# Nanobody designs against dihydrofolate reductase

The target is dihydrofolate reductase from Hyphomicrobiales.

Target sequence: MTGLVLPSGLTLTQIVALDDDRGIGRAGKLAWHYPADLAYFRRMTLGRVLLMGRTTFESIGKPLPGRTSIVLTRQAPEAIDGVFFEQSYAAAFSRALELGAEELIVAGGCEIYAASRPHTDRIIATRIPGRHRCDVFLEPFPGSFQRTRYDQVGELRHEIWQRRTAC

Starting nanobody, numbered sequentially along the chain: QVQLVESGGGLVRPGGSLRLSCAASGSTVSDLIMGWYRQAPGKQRELVARILRNGNTKYADSVKGRFTISRDNAKNAVYLQMNSLKPEDTAVYYCNAIKSGLELKEYWGQGTQVTVSS

This is the structural model for those sequences.
């Protein structure tokens, strides 16, 4: 939270899938398998710049086609096409701007969701039915956000939450 | 530390041209993400043009093809060439710089008035 400064011309969106306990993962991976959620994730992120932690990146297992990933890590791994490793939020935001982004989409994990939440304008949420024995959880959405869209698609609920405009 | 001073604003007829200058001190412009914003009365400040450290540029849709941002490292300055000016371009224009380091720091000039009037 402290030390995270979002530059002018860049907005943050979080994209997250969570179960009935607000669980988002188990043992470094998703606790469920819903191809429709993976398809929705792809559809909502295609052509965009993503921000994620090293654990989230490794759980995906490979670079995401059609997207550019910025991975926060203290280590300097070998270069991977379409992936940028940055060691601070300042470096990550500078990279996003240099990639021409106006929106940066946070894709996890829980530490990055928490740190970026105060600066987030929009949350793209998928509600996964049931309780999946997760060991990593998302904080409740603050009252500063309002659900502006709700759509039930089979077993999954897709929600858009927007930060309320101050008067 | 970084200081930005705009110049080159003024009154111009529709269809005319102006060149805005932004002189930077306290850092080399090639190490900064530089840009121009504008604010018309009663409106929010909006991005007009940006030049990235690698030289790539970005423009608001409303100015594409008419405005050009450029950088002169020798003079440590950034320019906005504004052609085919319209009354809708009337605003205070602000130079902006973003310096990356342990924290991102953002700097603004004081602004220069551009008025496009028949």
């Amino acid at each position: 939270m402290t030390g995270l400064v979002l530059p002018s011309g860049l907005t943050l969106t979080q994209i997250v899938a969570l179960d009935d306990d607000r669980g988002i993962g188990r043992a470094g991976k998703l606790a469920w398998h819903y191809p429709a959620d993976l398809a929705y994730f792809r559809r909502m992120t295609l052509g965009r710049v993503l921000l994620m932690g090293r654990t989230t990146f490794e759980s995906i297992g490979k670079p995401l086609p059609g997207r550019t990933s910025i991975v926060l890590t203290r280590q300097a791994p070998e270069a991977i096409d379409g992936v940028f490793f940055e060691q601070s939020y300042a470096a990550a935001f500078s990279r996003a701007l240099e990639l021409g982004a106006e929106e940066l989409i946070v894709a996890g994990g829980c530490e990055i969701y928490a740190a970026s939440r105060p600066h987030t304008d929009r949350i793209i949420a998928t509600r996964i039915p049931g309780r999946h024995r997760c060991d990593v959880f998302l904080e409740p959405f603050p009252g500063s956000f309002q659900r502006t869209r709700y759509d039930q698609v089979g077993e999954l609920r897709h929600e858009i939450w927007q930060r309320r405009t101050a008067c | 530390q970084v200081q930005l001073v705009e110049s080159g604003g003024g009154l111009v007829r529709p269809g005319g041209s102006l060149r805005l200058s932004c002189a930077a001190s306290g850092s080399t412009v090639s190490d900064l993400i530089m840009g121009w914003y504008r604010q018309a009365p009663g409106k929010q400040r909006e991005l007009v043009a940006r030049i990235l450290r690698n030289g790539n540029t970005k423009y608001a849709d409303s100015v594409k093809g008419r405005f050009t941002i450029s950088r002169d490292n020798a003079k440590n300055a950034v320019y906005l060439q504004m052609n085919s000016l319209k009354p809708e371009d009337t605003a205070v224009y602000y130079c902006n710089a973003i310096k990356s380091g342990l924290e991102l720091k953002e700097y603004w000039g004081q602004g220069t008035q551009v008025t496009v009037s028949s």

All structures and outcomes here are computed, with designs compared by their predicted interfaces and none measured at the bench.

Design 1. S100V+K105Y changes two CDR3 residues of the starting nanobody, the initial reference. Ser100 grazes target Ala90 and Ser94, while Lys105 has no lasting contact. The design scores above the start and becomes the reference. Val100 rests against Ser94 and Tyr105 makes no stable contact, while binder Ile33 and Arg53 lose packing with target Leu97 and Glu98, respectively. Valine's extra nonpolar surface may help, but neither replacement is tested alone.

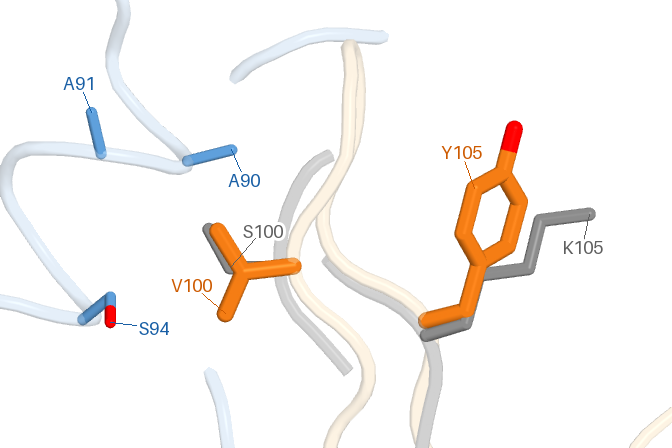
S100V+K105Y near target Ala90, Ala91 and Ser94, with old side chains gray, new ones orange and target residues blue. These views use one predicted model apiece and draw its polar contacts as dashes; the description keeps to bonds found in a majority of the models.

Design 2. L52Q+L102V+L104F replaces three leucines. Leu52 in CDR2 lies against target Glu98. In CDR3, Leu102 brushes target Ser88 and Ala90, and Leu104 sits on Pro7, Ala90 and Phe93. The result is level with the reference, which stays. Phe104 covers target Pro7, Phe93, Ser94 and Leu97, while Gln52 and Val102 make only glancing contacts. Binder Arg50 gains a backbone hydrogen bond to target Gly9, but Arg53 loses its bond to Ser94, so gains and losses may cancel.

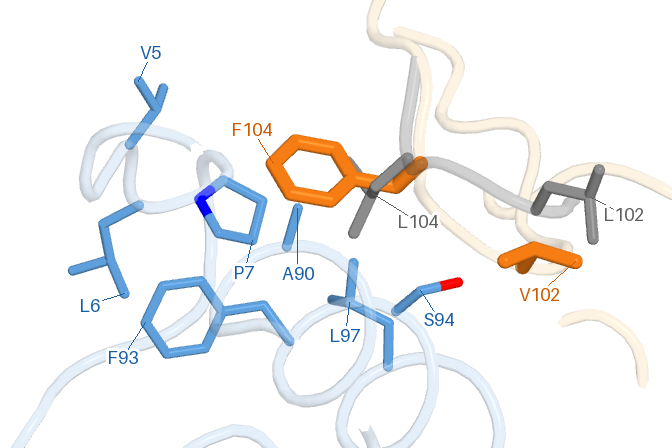
L104F and L102V, with the old binder laid onto the new pose, near target Pro7, Phe93, Ser94 and Leu97.

Design 3. R53E+K58E+V100L alters two CDR2 charges and enlarges the CDR3 residue touching target Ser94. Arg53 hydrogen-bonds to that serine and forms a salt bridge with target Glu98, while Lys58 pairs with Glu102. This scores far below the reference, and no reliable complex is predicted. Putting glutamates opposite glutamates probably turns attraction into repulsion, though Leu100 may contribute too.

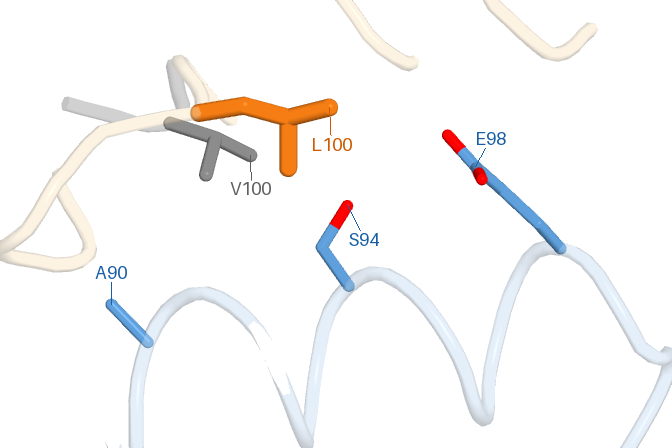
V100L laid onto the earlier pose, beside target Ala90, Ser94 and Glu98.

Design 4. R50Y+L52M changes CDR2, where Arg50 hydrogen-bonds to the backbone of target Ser8 and Leu52 contacts Glu98. The pair scores below the reference. Met52 reaches target Leu97 as well as Glu98, and framework Tyr37 gains a bond to the Gly9 backbone, but Tyr50 only skims the surface. Losing arginine's bond or charge may be the cost, although design 7 will need to be read alongside this one.

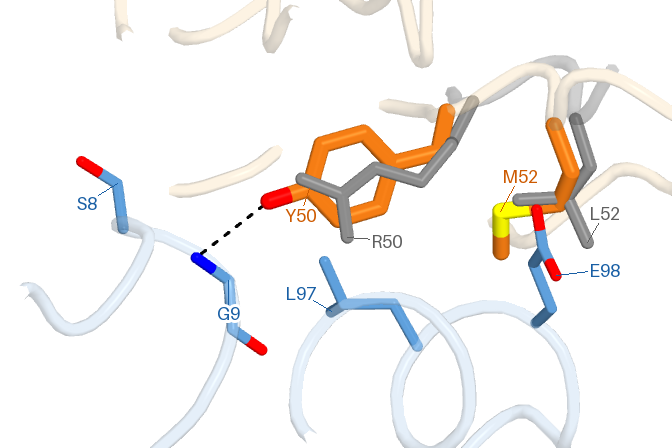
R50Y+L52M with target Ser8, Gly9, Leu97 and Glu98.

Design 5. I33V+L52I+L104Q spans all three CDRs. Ile33 in CDR1 lightly touches target Ser94 and Leu97, Leu52 meets Glu98, and Leu104 covers Pro7, Ala90 and Phe93. The score falls far below the reference, with no dependable placement of the nanobody. A polar glutamine on that nonpolar patch is a plausible cause, but the other replacements cannot be excluded.

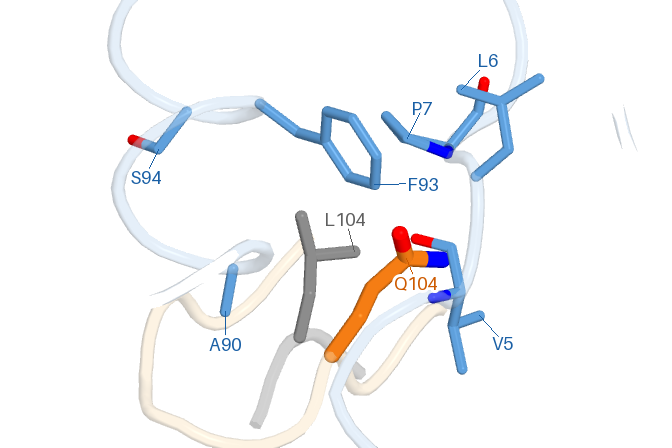
L104Q laid onto the earlier pose, near target Pro7, Ala90 and Phe93.

Design 6. L52K+V100L+E106Y replaces the residues against target Glu98 and Ser94, along with CDR3 Glu106, which hydrogen-bonds to both the side chain and backbone of target Ser8. It scores far below the reference, and the model cannot settle on a complex. Tyrosine is unlikely to reproduce the carboxylate's hold on Ser8. Leu100, shared with design 3, is another suspect.

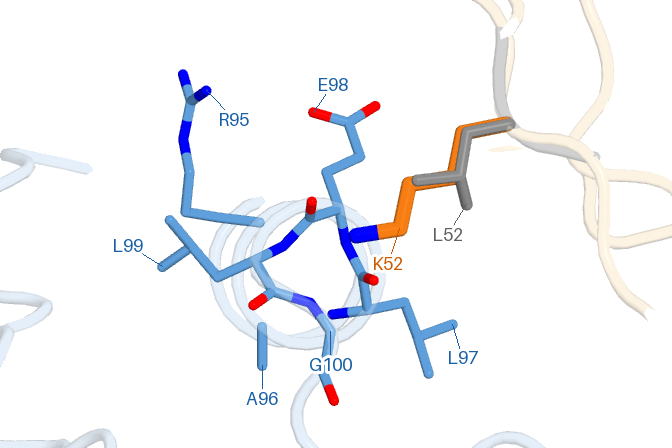
L52K laid onto the earlier pose, beside target residues Arg95 through Gly100.

Design 7. L52P+L104F changes the leucine against target Glu98 and the one over Pro7, Ala90 and Phe93. The score is essentially unchanged, and the reference is kept. Pro52 still contacts Glu98, while Phe104 lies across target Val5, Leu6, Pro7 and Ala90, suggesting room for a nonpolar ring. Binder Ile33 gains packing with Ser94 and Leu97. Arg50 loses its Ser8 bond, so that loss alone may not explain design 4.

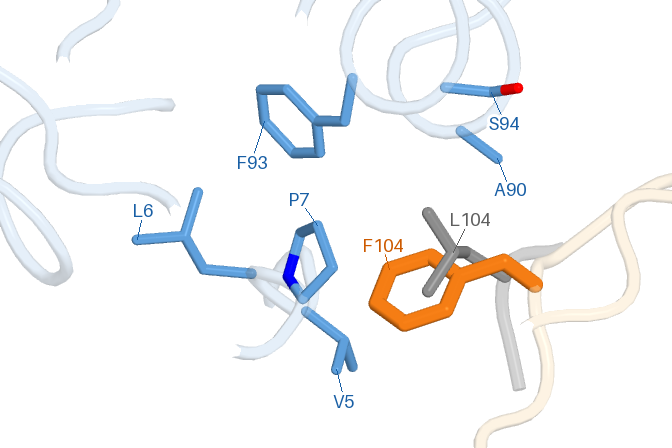
L104F with target Val5, Leu6, Pro7, Ala90 and Phe93.

Design 8. L52F+R53K+L102Y replaces Leu52 at target Glu98, Arg53 with its links to Ser94 and Glu98, and Leu102 at the fringe near Ser88 and Ala90. It scores about the same as the reference and is not carried forward. Phe52 contacts target Leu97 and Glu98, Lys53 holds no steady partner, and Tyr102 just reaches Ala90. Added packing from Phe52, and from binder Val100 against Ala90, may offset arginine's lost links.

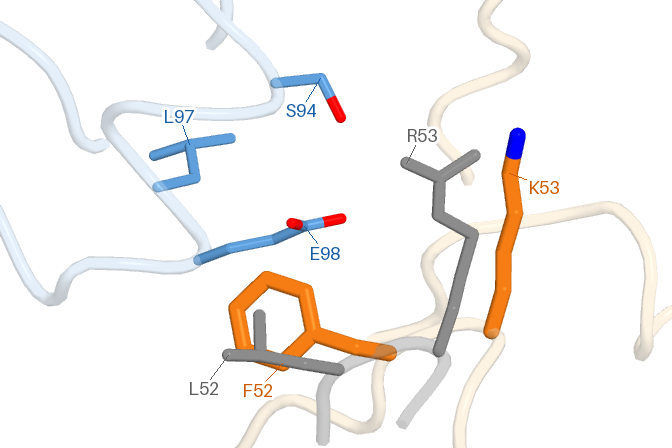
L52F and R53K near target Ser94, Leu97 and Glu98.

Design 9. L52F+I98L alters the binder's contact with target Glu98 and its CDR3 Ile98, which grazes target Pro7 and Leu97. The outcome matches the reference, which remains in place. Phe52 again spans Leu97 and Glu98, and Leu98 settles against Pro7, while binder Lys58 loses packing with Glu102. More bulk at position 52 seems to bring little by itself.

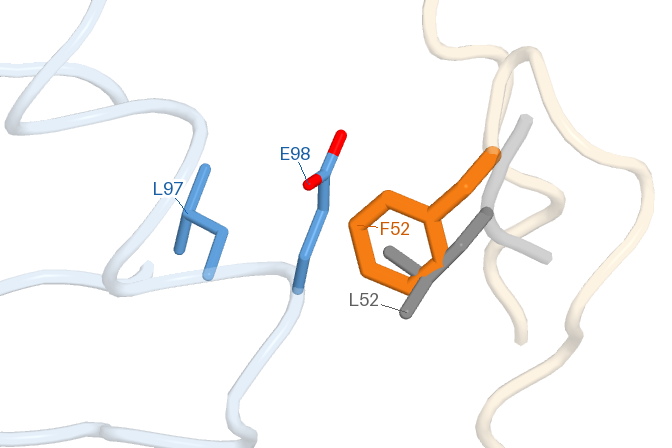
L52F beside target Leu97 and Glu98.

Design 10. L52V+V100S+Y105D shortens the residue against target Glu98, restores serine where Val100 meets Ser94, and replaces Tyr105, which has no stable contact. This scores above the reference and takes its place. Val52 keeps the Glu98 contact, Ser100 touches the helix lightly, and Asp105 has no steady partner. Binder Ile33 gains packing with target Leu97 and Glu98, and Arg53 with Glu98. The smaller side chains may let these neighbors sit closer, though no replacement is isolated. Evidently Val100 is not required for a higher score.

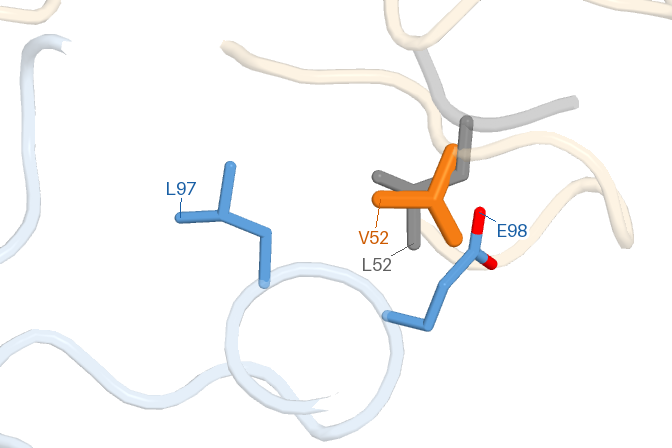
L52V beside target Leu97 and Glu98.

Design 11. I33V+R53H changes two residues facing the target helix. Ile33 now lies against Ser94, Leu97 and Glu98, and Arg53 bonds to Ser94 and pairs with Glu98. The design lands far below the new reference. Val33 has no lasting contact. His53 touches and hydrogen-bonds to Glu98, but the salt bridge and Ser94 bond are gone. Shorter reach at both positions and histidine's mostly neutral ring probably weaken predicted binding.

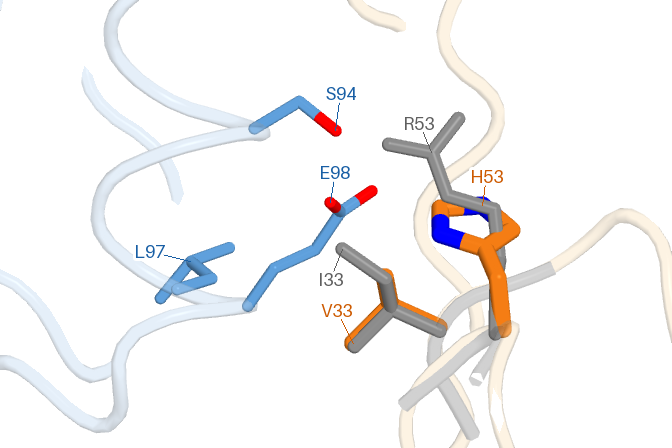
R53H and I33V with target Ser94, Leu97 and Glu98.

Design 12. V52T+S100N+E103D replaces Val52, against target Glu98, and two CDR3 residues that brush Ala90, with Ser100 also near Ala91 and Ser94. Its score is far below the reference. Thr52 retains Glu98, Asn100 rests against Ser94, and Asp103 skims target Gly3 and Ala90. These contacts do not explain the drop.

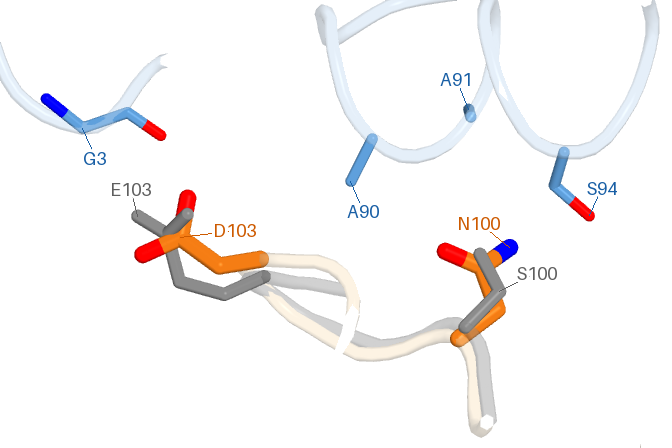
S100N and E103D near target Gly3, Ala90, Ala91 and Ser94.

Design 13. V52A+L104P trims the residue at target Glu98 and replaces the leucine over Pro7, Ala90 and Phe93. It comes in far below the reference, without a trustworthy predicted arrangement. Both replacements remove nonpolar surface, and proline may also distort CDR3.

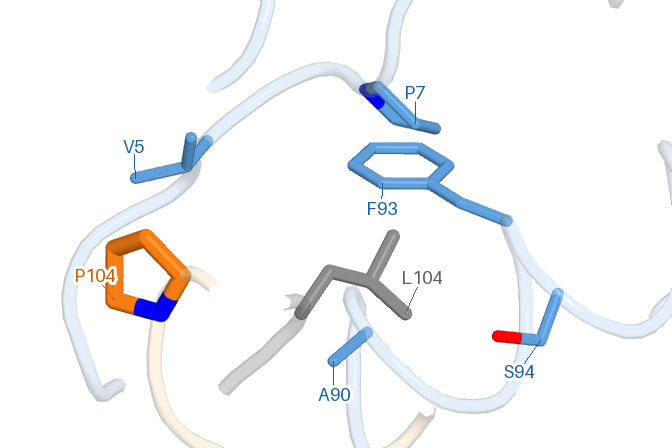
L104P with target Val5, Pro7, Ala90, Phe93 and Ser94.

Design 14. I33N+R53K+L104Y changes Ile33 and Arg53, both against target Ser94 and Glu98, and Leu104 at Pro7, Ala90 and Phe93. The combination scores far below the reference and yields no credible complex. Lys53 and Phe104 were tolerated in earlier combinations, so the likelier problems are asparagine's polarity beside target Leu97 or tyrosine's hydroxyl on the nonpolar patch.

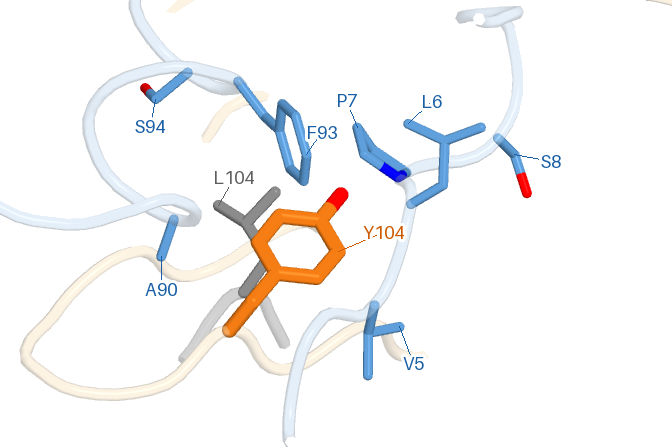
L104Y with target Pro7, Ser8, Ala90 and Phe93.

Design 15. S100I+G101L enlarges neighboring CDR3 residues. Both graze target Ala90, and Ser100 also nears Ala91 and Ser94. This scores below the reference. Ile100 contacts Ser94, Leu101 finds no stable partner, and binder Arg53 loses packing with Glu98, as it did alongside Val100. Bulk at position 100 may displace the arginine, or the loop may need glycine's flexibility.

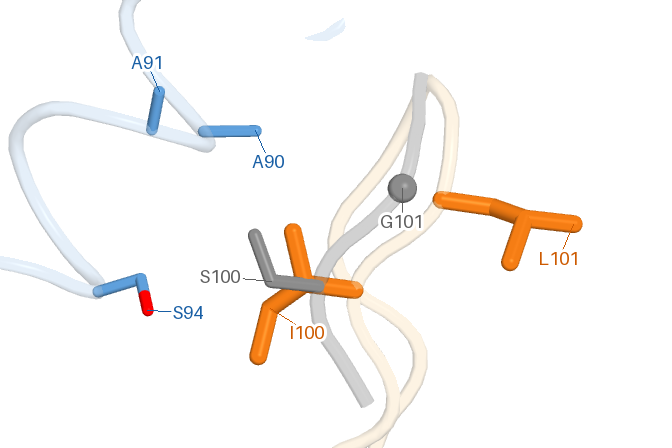
S100I+G101L near target Ala90, Ala91 and Ser94.

Design 10 is the best overall. It scores far above the start, differing from it only by L52V+K105D, and its interface is predicted with moderate confidence.

Final sequence: QVQLVESGGGLVRPGGSLRLSCAASGSTVSDLIMGWYRQAPGKQRELVARIVRNGNTKYADSVKGRFTISRDNAKNAVYLQMNSLKPEDTAVYYCNAIKSGLELDEYWGQGTQVTVSS

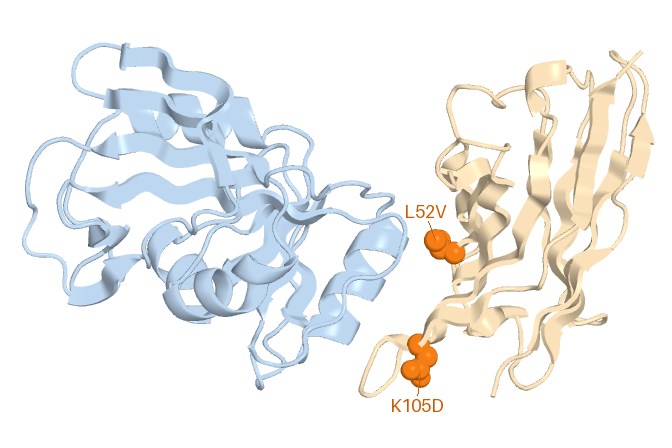
The final complex, with the target pale blue, the binder pale orange and side chains that differ from the start as orange spheres.

The predictions favor a binder that grips the target helix around Ala90 to Glu98 together with the loop at Pro7 and Ser8. Nonpolar contact comes from Ile33 against Leu97, a compact Val52 against Glu98, and Leu104 over Pro7, Ala90 and Phe93, where phenylalanine is also tolerated. Positive Arg53 and Lys58 complement target Glu98 and Glu102. Binder Arg50 and Glu106 hydrogen-bond to target Ser8, with framework Tyr37 and Trp108 packed around it. Small residues at binder positions 100 and 101 are preferred, while Asp105 accompanies the best score for reasons the contacts leave unexplained.

Since every design combines replacements, the cautions are inferences. The predictions disfavor acidic residues opposite the target's glutamates, a shorter or polar residue at 33, polar residues or proline at 104, tyrosine at 50 or 106, and extra bulk at 100 and 101.